# Editing a minibinder against MutT

Our target is a bacterial protein from the Terrabacteria group, annotated as DNA mismatch repair protein MutT; the sequence may be a single domain of it.

Target sequence: MGYVEEIRHFIGKRPLLLPGAIVLVFDATQRILLQQRLDGSWGLPGGVMEPGESCEETARREVFEEAGLTLGALELVGVLSGEDQHVFCLNGDEVYSVTVAYATREFTGELVVDFTESLAMRFFAPDELPRTEMTRNARHVVDKYSEDATRM

Starting binder, 67 residues: SFGQASNMSREDHEIFMAALAKIKALGDKRLYAKLMAALRDFDTNPLDEETHAKFHARLEEIARELQ

Computed backbone of the complex, before any changes:
């Protein structure tokens, strides 16, 4: 039984505050790694924090589990929270997500996709991003990173 | 992973979960694909009244097909 399932047992149907992390992973040619979700939309790799993890540890573990990549230095992009992070999961859970977004240009390993969670994982050139098929969170983080980079 | 999650209303979530359960019990691959397409379109468009209304209407259509 996972941590979220255990906590749900004690709080019933009340909304859960759920921390997690997502990562913009850039390759050497500045392409961005996207994860195709089971509904066909494209998002950023990441996942839910486990007890005792830092947000960075969550990011590293989830990307390794989903994509087989070991991440190097992480840069903080921002935090997604608030009413637009009020979501319902397919398992029936109602949550308010708190998601820390990172970026990295450093990784080792070869892409090995976990197909139990993803239809595909692929690097896209920034001008070829499938924007109309990307999740709102993925578009937001990509745009925020690009905007922040131009304000130096 | 986060699993599959969406900003749908509580009402639509209830309809969605009921539809998903019936579709899985029937093994109906066509309706499963239709439900997933509705979810994808909801999750990839701006979060506004039009998107919510369109999603609700698609869920109601699928629910009627399951009767």
């Amino acid at each position: 039984m996972g941590y979220v399932e255990e906590i749900r047992h004690f709080i019933g149907k009340r909304p859960l505050l759920l921390p997690g992390a997502i990562v913009l992973v850039f390759d050497a040619t500045q392409r961005i790694l996207l994860q195709q979700r089971l509904d066909g939309s494209w998002g950023l790799p990441g996942g839910v924090m486990e007890p005792g993890e830092s947000c960075e540890e969550t990011a590293r573990r989830e990307v390794f589990e989903e994509a087989g990549l070991t991440l190097g230095a992480l840069e903080l992009v921002g935090v997604l929270s608030g009413e637009d992070q009020h979501v319902f999961c397919l398992n029936g859970d109602e949550v308010y997500s708190v998601t820390v977004a990172y970026a990295t240009r450093e990784f080792t390993g070869e892409l090995v996709v976990d197909f139990t969670e993803s239809l595909a994982m692929r690097f896209f050139a920034p001008d070829e991003l499938p924007r109309t098929e990307m999740t709102r969170n993925a578009r937001h983080v990509v745009d925020k990173y690009s905007e922040d980079a131009t304000r130096m | 992973s986060f699993g599959q999650a969406s900003n749908m209303s509580r009402e639509d979530h209830e309809i969605f979960m009921a539809a998903l359960a019936k579709i899985k019990a029937l093994g109906d691959k066509r309706l499963y694909a239709k439900l997933m397409a509705a979810l994808r379109d909801f999750d990839t468009n701006p979060l506004d009244e039009e998107t919510h209304a369109k999603f609700h209407a698609r869920l109601e259509e699928i629910a009627r097909e399951l009767q």

The site on the target includes a strand running through Val87 and Phe88, a nearby patch around Gly20 and Val48, and charged residues such as Arg37, Asp39 and Arg136. The binder meets it with its N-terminal loop, two helices and the loop after them.

All the structures and binding effects we will see are computed, not measured. Each step edits the working design, the best so far, and is compared with it.

## Step 1: N45G

We begin with the binder's Asn45, just past helix 2, whose backbone hydrogen-bonds to the target's Arg136. With glycine here, predicted binding is essentially unchanged. The bond survives, as it needs no side chain. We keep the starting design.

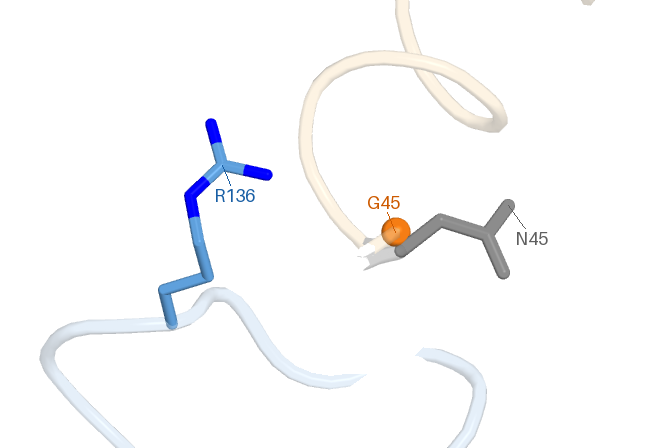
N45G beside Arg136, with the old side chain gray, the new one orange and target residues blue. In every panel, a dashed line is a polar contact in that particular model; a bond that most other predictions lack is treated as absent in the text.

## Step 2: L47A

In the same loop, the binder's Leu47 rests against the target's Arg136. Shortening it to alanine is predicted to diminish binding. Alanine still reaches the arginine but probably covers less of it, and the binder's Asn7 loses a hydrogen bond to the target's Asp84 backbone. Leucine stays.

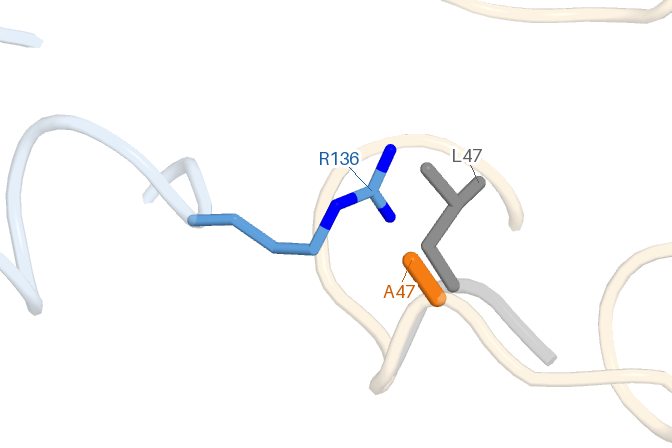
L47A with the target's Arg136.

## Step 3: D43N

Asp43, on the binder's helix 2, forms salt bridges with the target's Arg37 and Arg136 and also lies near its Asp39. Swap in asparagine, and predicted binding is improved. The salt bridges disappear, but the neutral amide hydrogen-bonds to Asp39. Relieving repulsion between the two acids apparently outweighs the loss. D43N enters the working design.

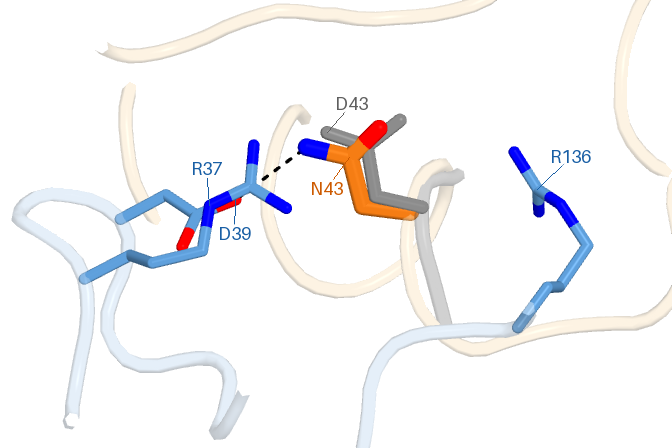
D43N among the target's Arg37, Asp39 and Arg136.

## Step 4: R10W/N43Q

The binder's Arg10, on helix 1, lies against the target's Phe88 and pairs with its Glu94, while Asn43 bonds to its Asp39. With tryptophan and glutamine in their places, the predicted effect is strongly negative. No reliable pose emerges, so we cannot read new contacts or blame either edit alone. Both are dropped.

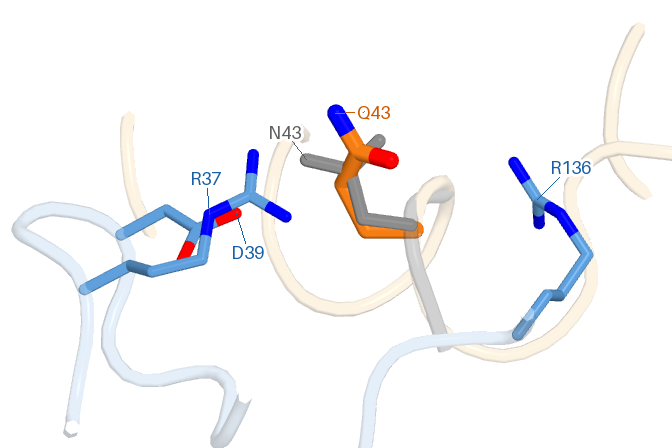
N43Q near the target's Arg37, Asp39 and Arg136, with the variant overlaid on the earlier design's pose.

## Step 5: R40N/L47M

On binder helix 2, Arg40 stretches along target residues Asp39 to Ser41 and forms a salt bridge with Glu133; the binder's Leu47 covers the target's Arg136. Asparagine and methionine here give weaker predicted binding. Methionine still meets Arg136, but asparagine reaches only Asp39. The missing salt bridge is a plausible cause, though not isolated, and we keep neither edit.

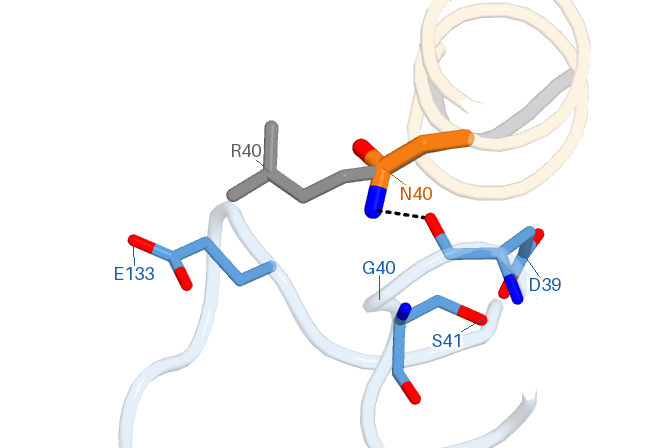
R40N with the target's Asp39, Gly40, Ser41 and Glu133.

## Step 6: H13F

His13, on binder helix 1, touches the target's Phe88 and Gly92. Phenylalanine leaves predicted binding about level. Its ring also reaches the target's Cys89 and Leu90, but more contact brings no evident gain, so histidine remains.

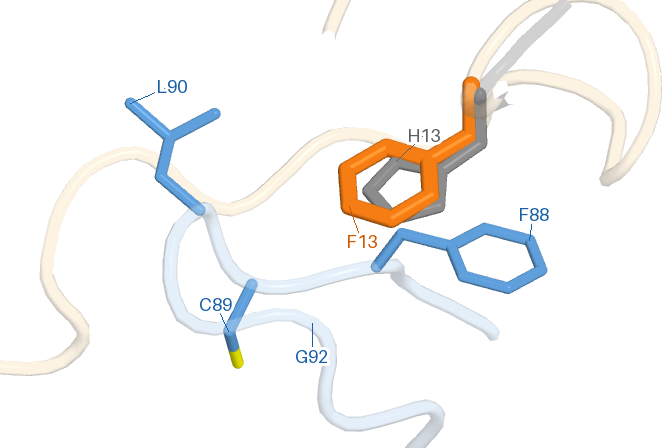
H13F against the target's Phe88, Cys89, Leu90 and Gly92.

## Step 7: N45H/P46L

Back in the binder's loop, Asn45 bonds through its backbone to the target's Arg136, which Pro46 only grazes. With histidine and leucine, the predicted effect is neutral. The bond persists and leucine finds no lasting partner, suggesting that these side chains matter little. The working design stands.

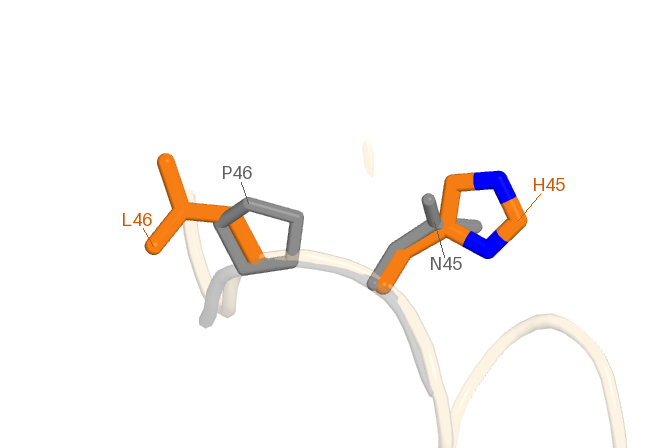
N45H/P46L, with no target residue close enough to draw.

## Step 8: M8L

Met8, in the binder's N-terminal loop, just brushes the target's Phe88. Changing it to leucine reduces predicted binding. That contact stays marginal, but the binder's Asn7 and Phe42 lose their hydrogen bonds to the target's Arg136, so the effect may be indirect. We set the edit aside.

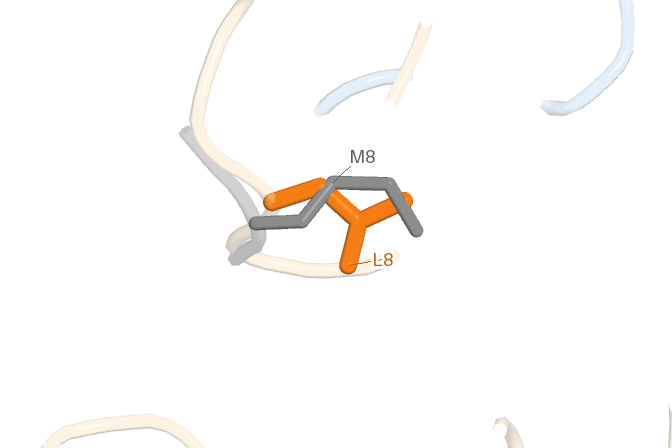
M8L, with no target residue near enough to show.

## Step 9: F2N/F42Y

The binder's Phe2 nestles among target residues including Gly20, Ile22, Gly47 and Val48, while Phe42, on helix 2, bonds through its backbone to the target's Arg136. For asparagine and tyrosine together, the predicted effect is negative. Tyrosine keeps its bond, but asparagine touches only Val48. A small polar group probably fills this nonpolar patch poorly, although the edits are not separated. Both are discarded.

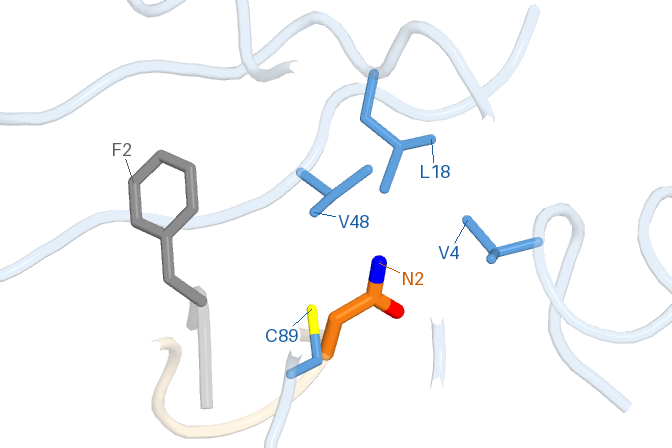
F2N with the target's Val4, Leu18, Val48 and Cys89, the old binder superimposed on the new pose.

## Step 10: S9T

Ser9, just before binder helix 1, scarcely meets the target's Phe88. With threonine, predicted binding hardly moves. The added methyl group finds no new partner, and we retain serine.

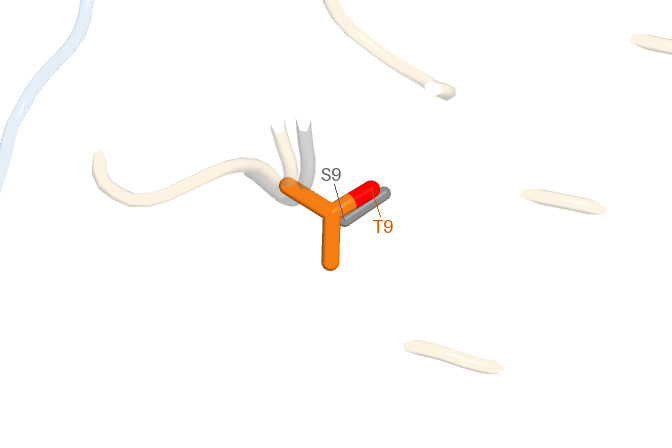
S9T, with no target residue within drawing range.

## Step 11: A5G/S6P

In the N-terminal loop, the binder's Ala5 touches the target's Val87 and bonds through its backbone to Arg37; Ser6 pairs backbone to backbone with the target's Phe88. Glycine and proline make predicted binding much weaker. Both bonds vanish, though proline contacts Val87. Proline lacks a backbone NH and glycine adds flexibility, so either could unsettle this stretch. Neither is kept.

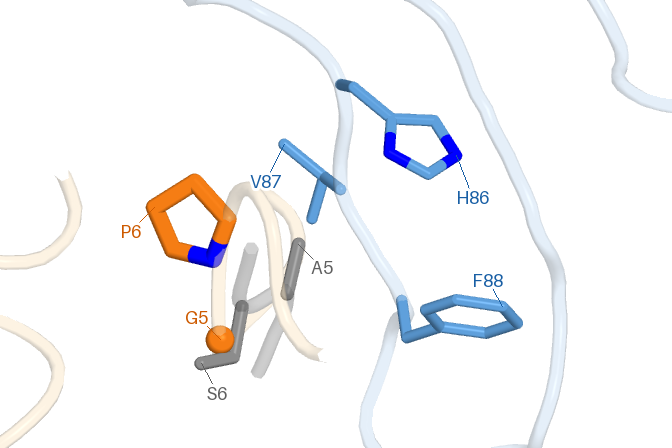
A5G/S6P by the target's His86, Val87 and Phe88, with the old binder placed on the new pose.

## Step 12: Q4L/N45G

The binder's Gln4 lies against the target's Arg37, Leu38 and Leu90, hydrogen-bonding to both leucines' backbones; Asn45 has its backbone bond to the target's Arg136. Leucine and glycine together are predicted to boost binding. Leu4 gives up the Leu38 bond but adds contact with Asp39, and Gly45 keeps its bond. Since N45G alone was neutral earlier, the likelier source is nonpolar packing between Leu4 and the target's leucines. Both edits go forward.

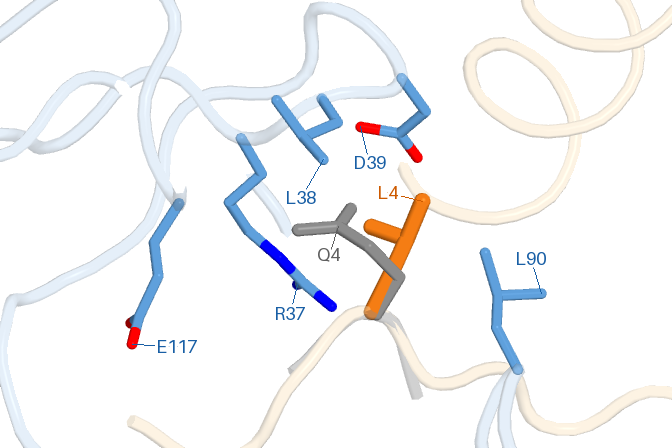
Q4L amid the target's Arg37, Leu38, Asp39, Leu90 and Glu117.

## Step 13: M8L/S9T

Now we combine leucine and threonine at the binder's Met8 and Ser9, both on the fringe of the target's Phe88. Predicted binding is stronger. The new residues remain peripheral, and the contacts do not explain the gain. Singly, on an earlier design, M8L was unfavorable and S9T neutral, so the pairing or the changed background may matter. Both join the working design.

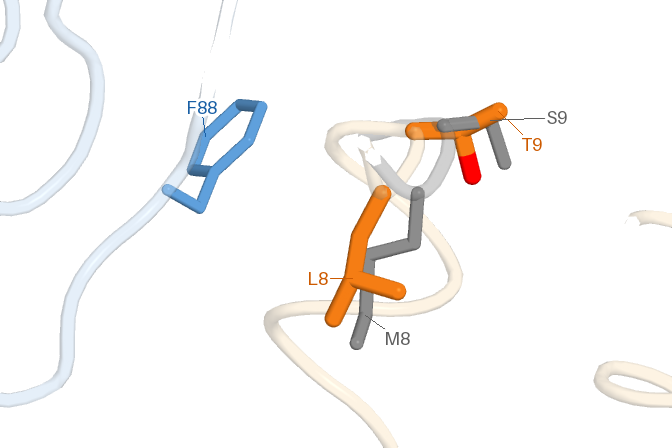
M8L/S9T near the target's Phe88.

## Step 14: A5I/H13Y

The binder's Ala5 meets the target's Arg37 and Val87, and His13 leans on its Phe88. With isoleucine and tyrosine, predicted binding is reduced. Tyrosine gains hydrogen bonds to the target's Cys89 and Gly92 backbones; isoleucine touches Val87 and Cys89 but loses the backbone bond to Arg37. Its branched bulk may displace the loop, though tyrosine could contribute too. We reject the pair.

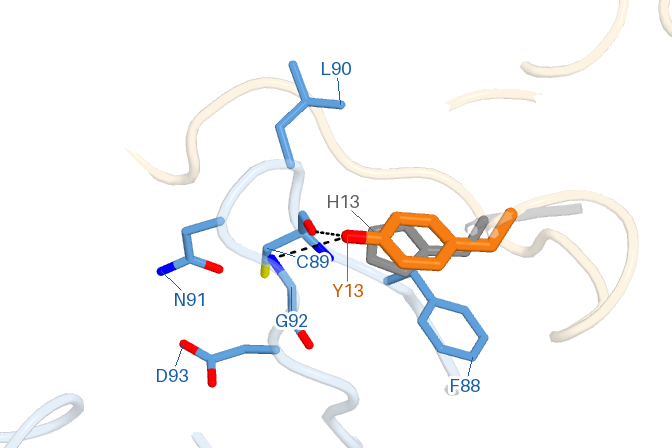
H13Y alongside target residues Phe88 through Asp93.

## Step 15: F2M/N43W

The binder's Phe2 sits on the target's Gly20, Gly47 and Val48, and Asn43 bonds to its Asp39. Methionine and tryptophan are predicted to diminish binding sharply. The complex cannot be modelled with confidence. Losing a flat ring or crowding a polar spot could each be responsible, and both edits are abandoned.

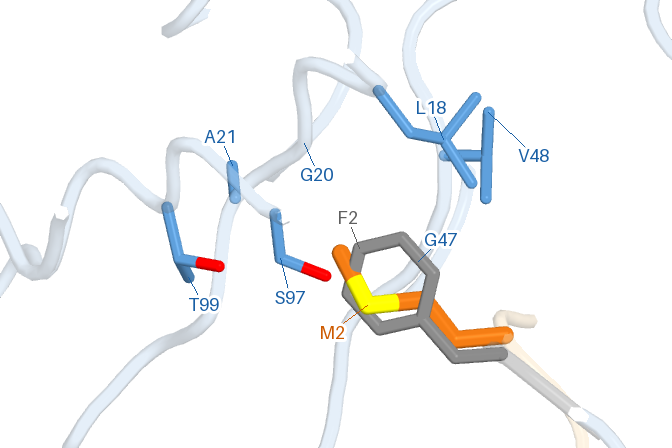
F2M with target residues including Gly20, Gly47, Val48 and Thr99.

## Step 16: S6T

The binder's Ser6 pairs with the backbone of the target's Phe88. For threonine, the predicted effect is negative. The pairing is lost, leaving only glancing contact with target residues His86 to Phe88. As with proline, a bulkier group close to the backbone may disturb the alignment. Serine stays.

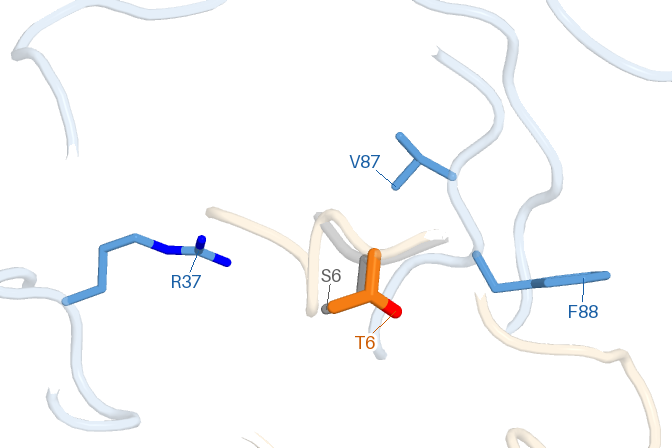
S6T with the target's Arg37, Val87 and Phe88.

## Step 17: F2Y/A5S

Here the binder's Phe2, on the Gly20 patch of the target, and Ala5, against the target's Arg37 and Val87, each gain a hydroxyl. Predicted binding is weaker. Serine preserves alanine's contacts, but tyrosine leaves Gly20 and Gly47 for target residues including Leu18 and Val95. Perhaps the original patch cannot accommodate its hydroxyl, though serine may share the blame. Neither edit is adopted.

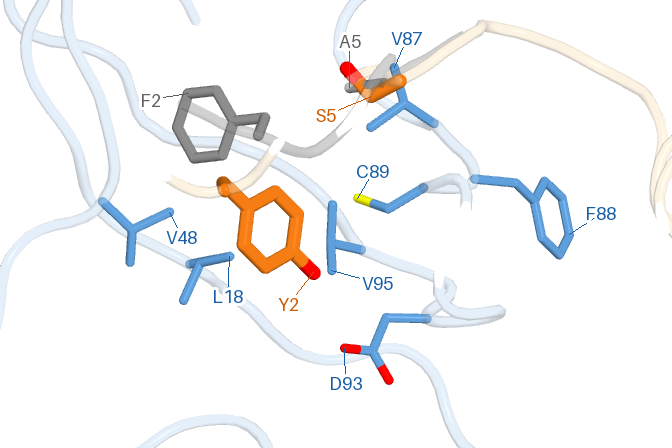
F2Y/A5S with target residues including Leu18, Val48, Val87 and Val95.

## The resulting design

The best design comes from step 13 and carries Q4L/M8L/S9T/D43N/N45G. Its predicted binding is much stronger than the starting binder's, and its interface is modelled with confidence.

Final sequence: SFGLASNLTREDHEIFMAALAKIKALGDKRLYAKLMAALRDFNTGPLDEETHAKFHARLEEIARELQ

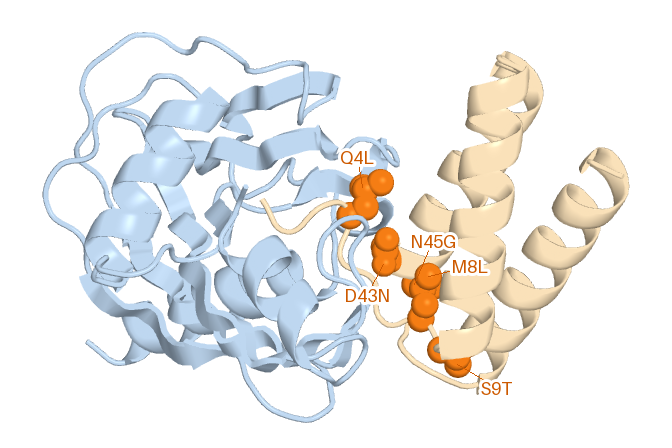
The final complex, with the target pale blue, the binder pale orange and side chains that differ from the start as orange spheres.

## What this target wants

The predictions favor a binder whose N-terminal loop lies closely along the target: phenylalanine at position 2 on the Gly20 and Val48 patch, leucine at 4 beside Leu38 and Leu90, and small alanine and serine at 5 and 6, preserving backbone bonds to Arg37 and Phe88. Leucine and threonine at binder positions 8 and 9 are favored together, for unclear reasons.

Further along the binder, they favor a neutral amide, asparagine, at 43 facing the target's Asp39, and leucine at 47 over its Arg136. Arginines at 10 and 40, paired with the target's Glu94 and Glu133, look worth keeping, although they, like Phe2, were changed only in double edits. Binder positions 45 and 46 appear tolerant, as does 13 to phenylalanine.

The things to avoid, by these predictions, are an acid at 43, a shortened side chain at 47, threonine or proline at 6, and probably polar groups at 2 or larger residues at 43. Extra contacts alone do not guarantee better predicted binding.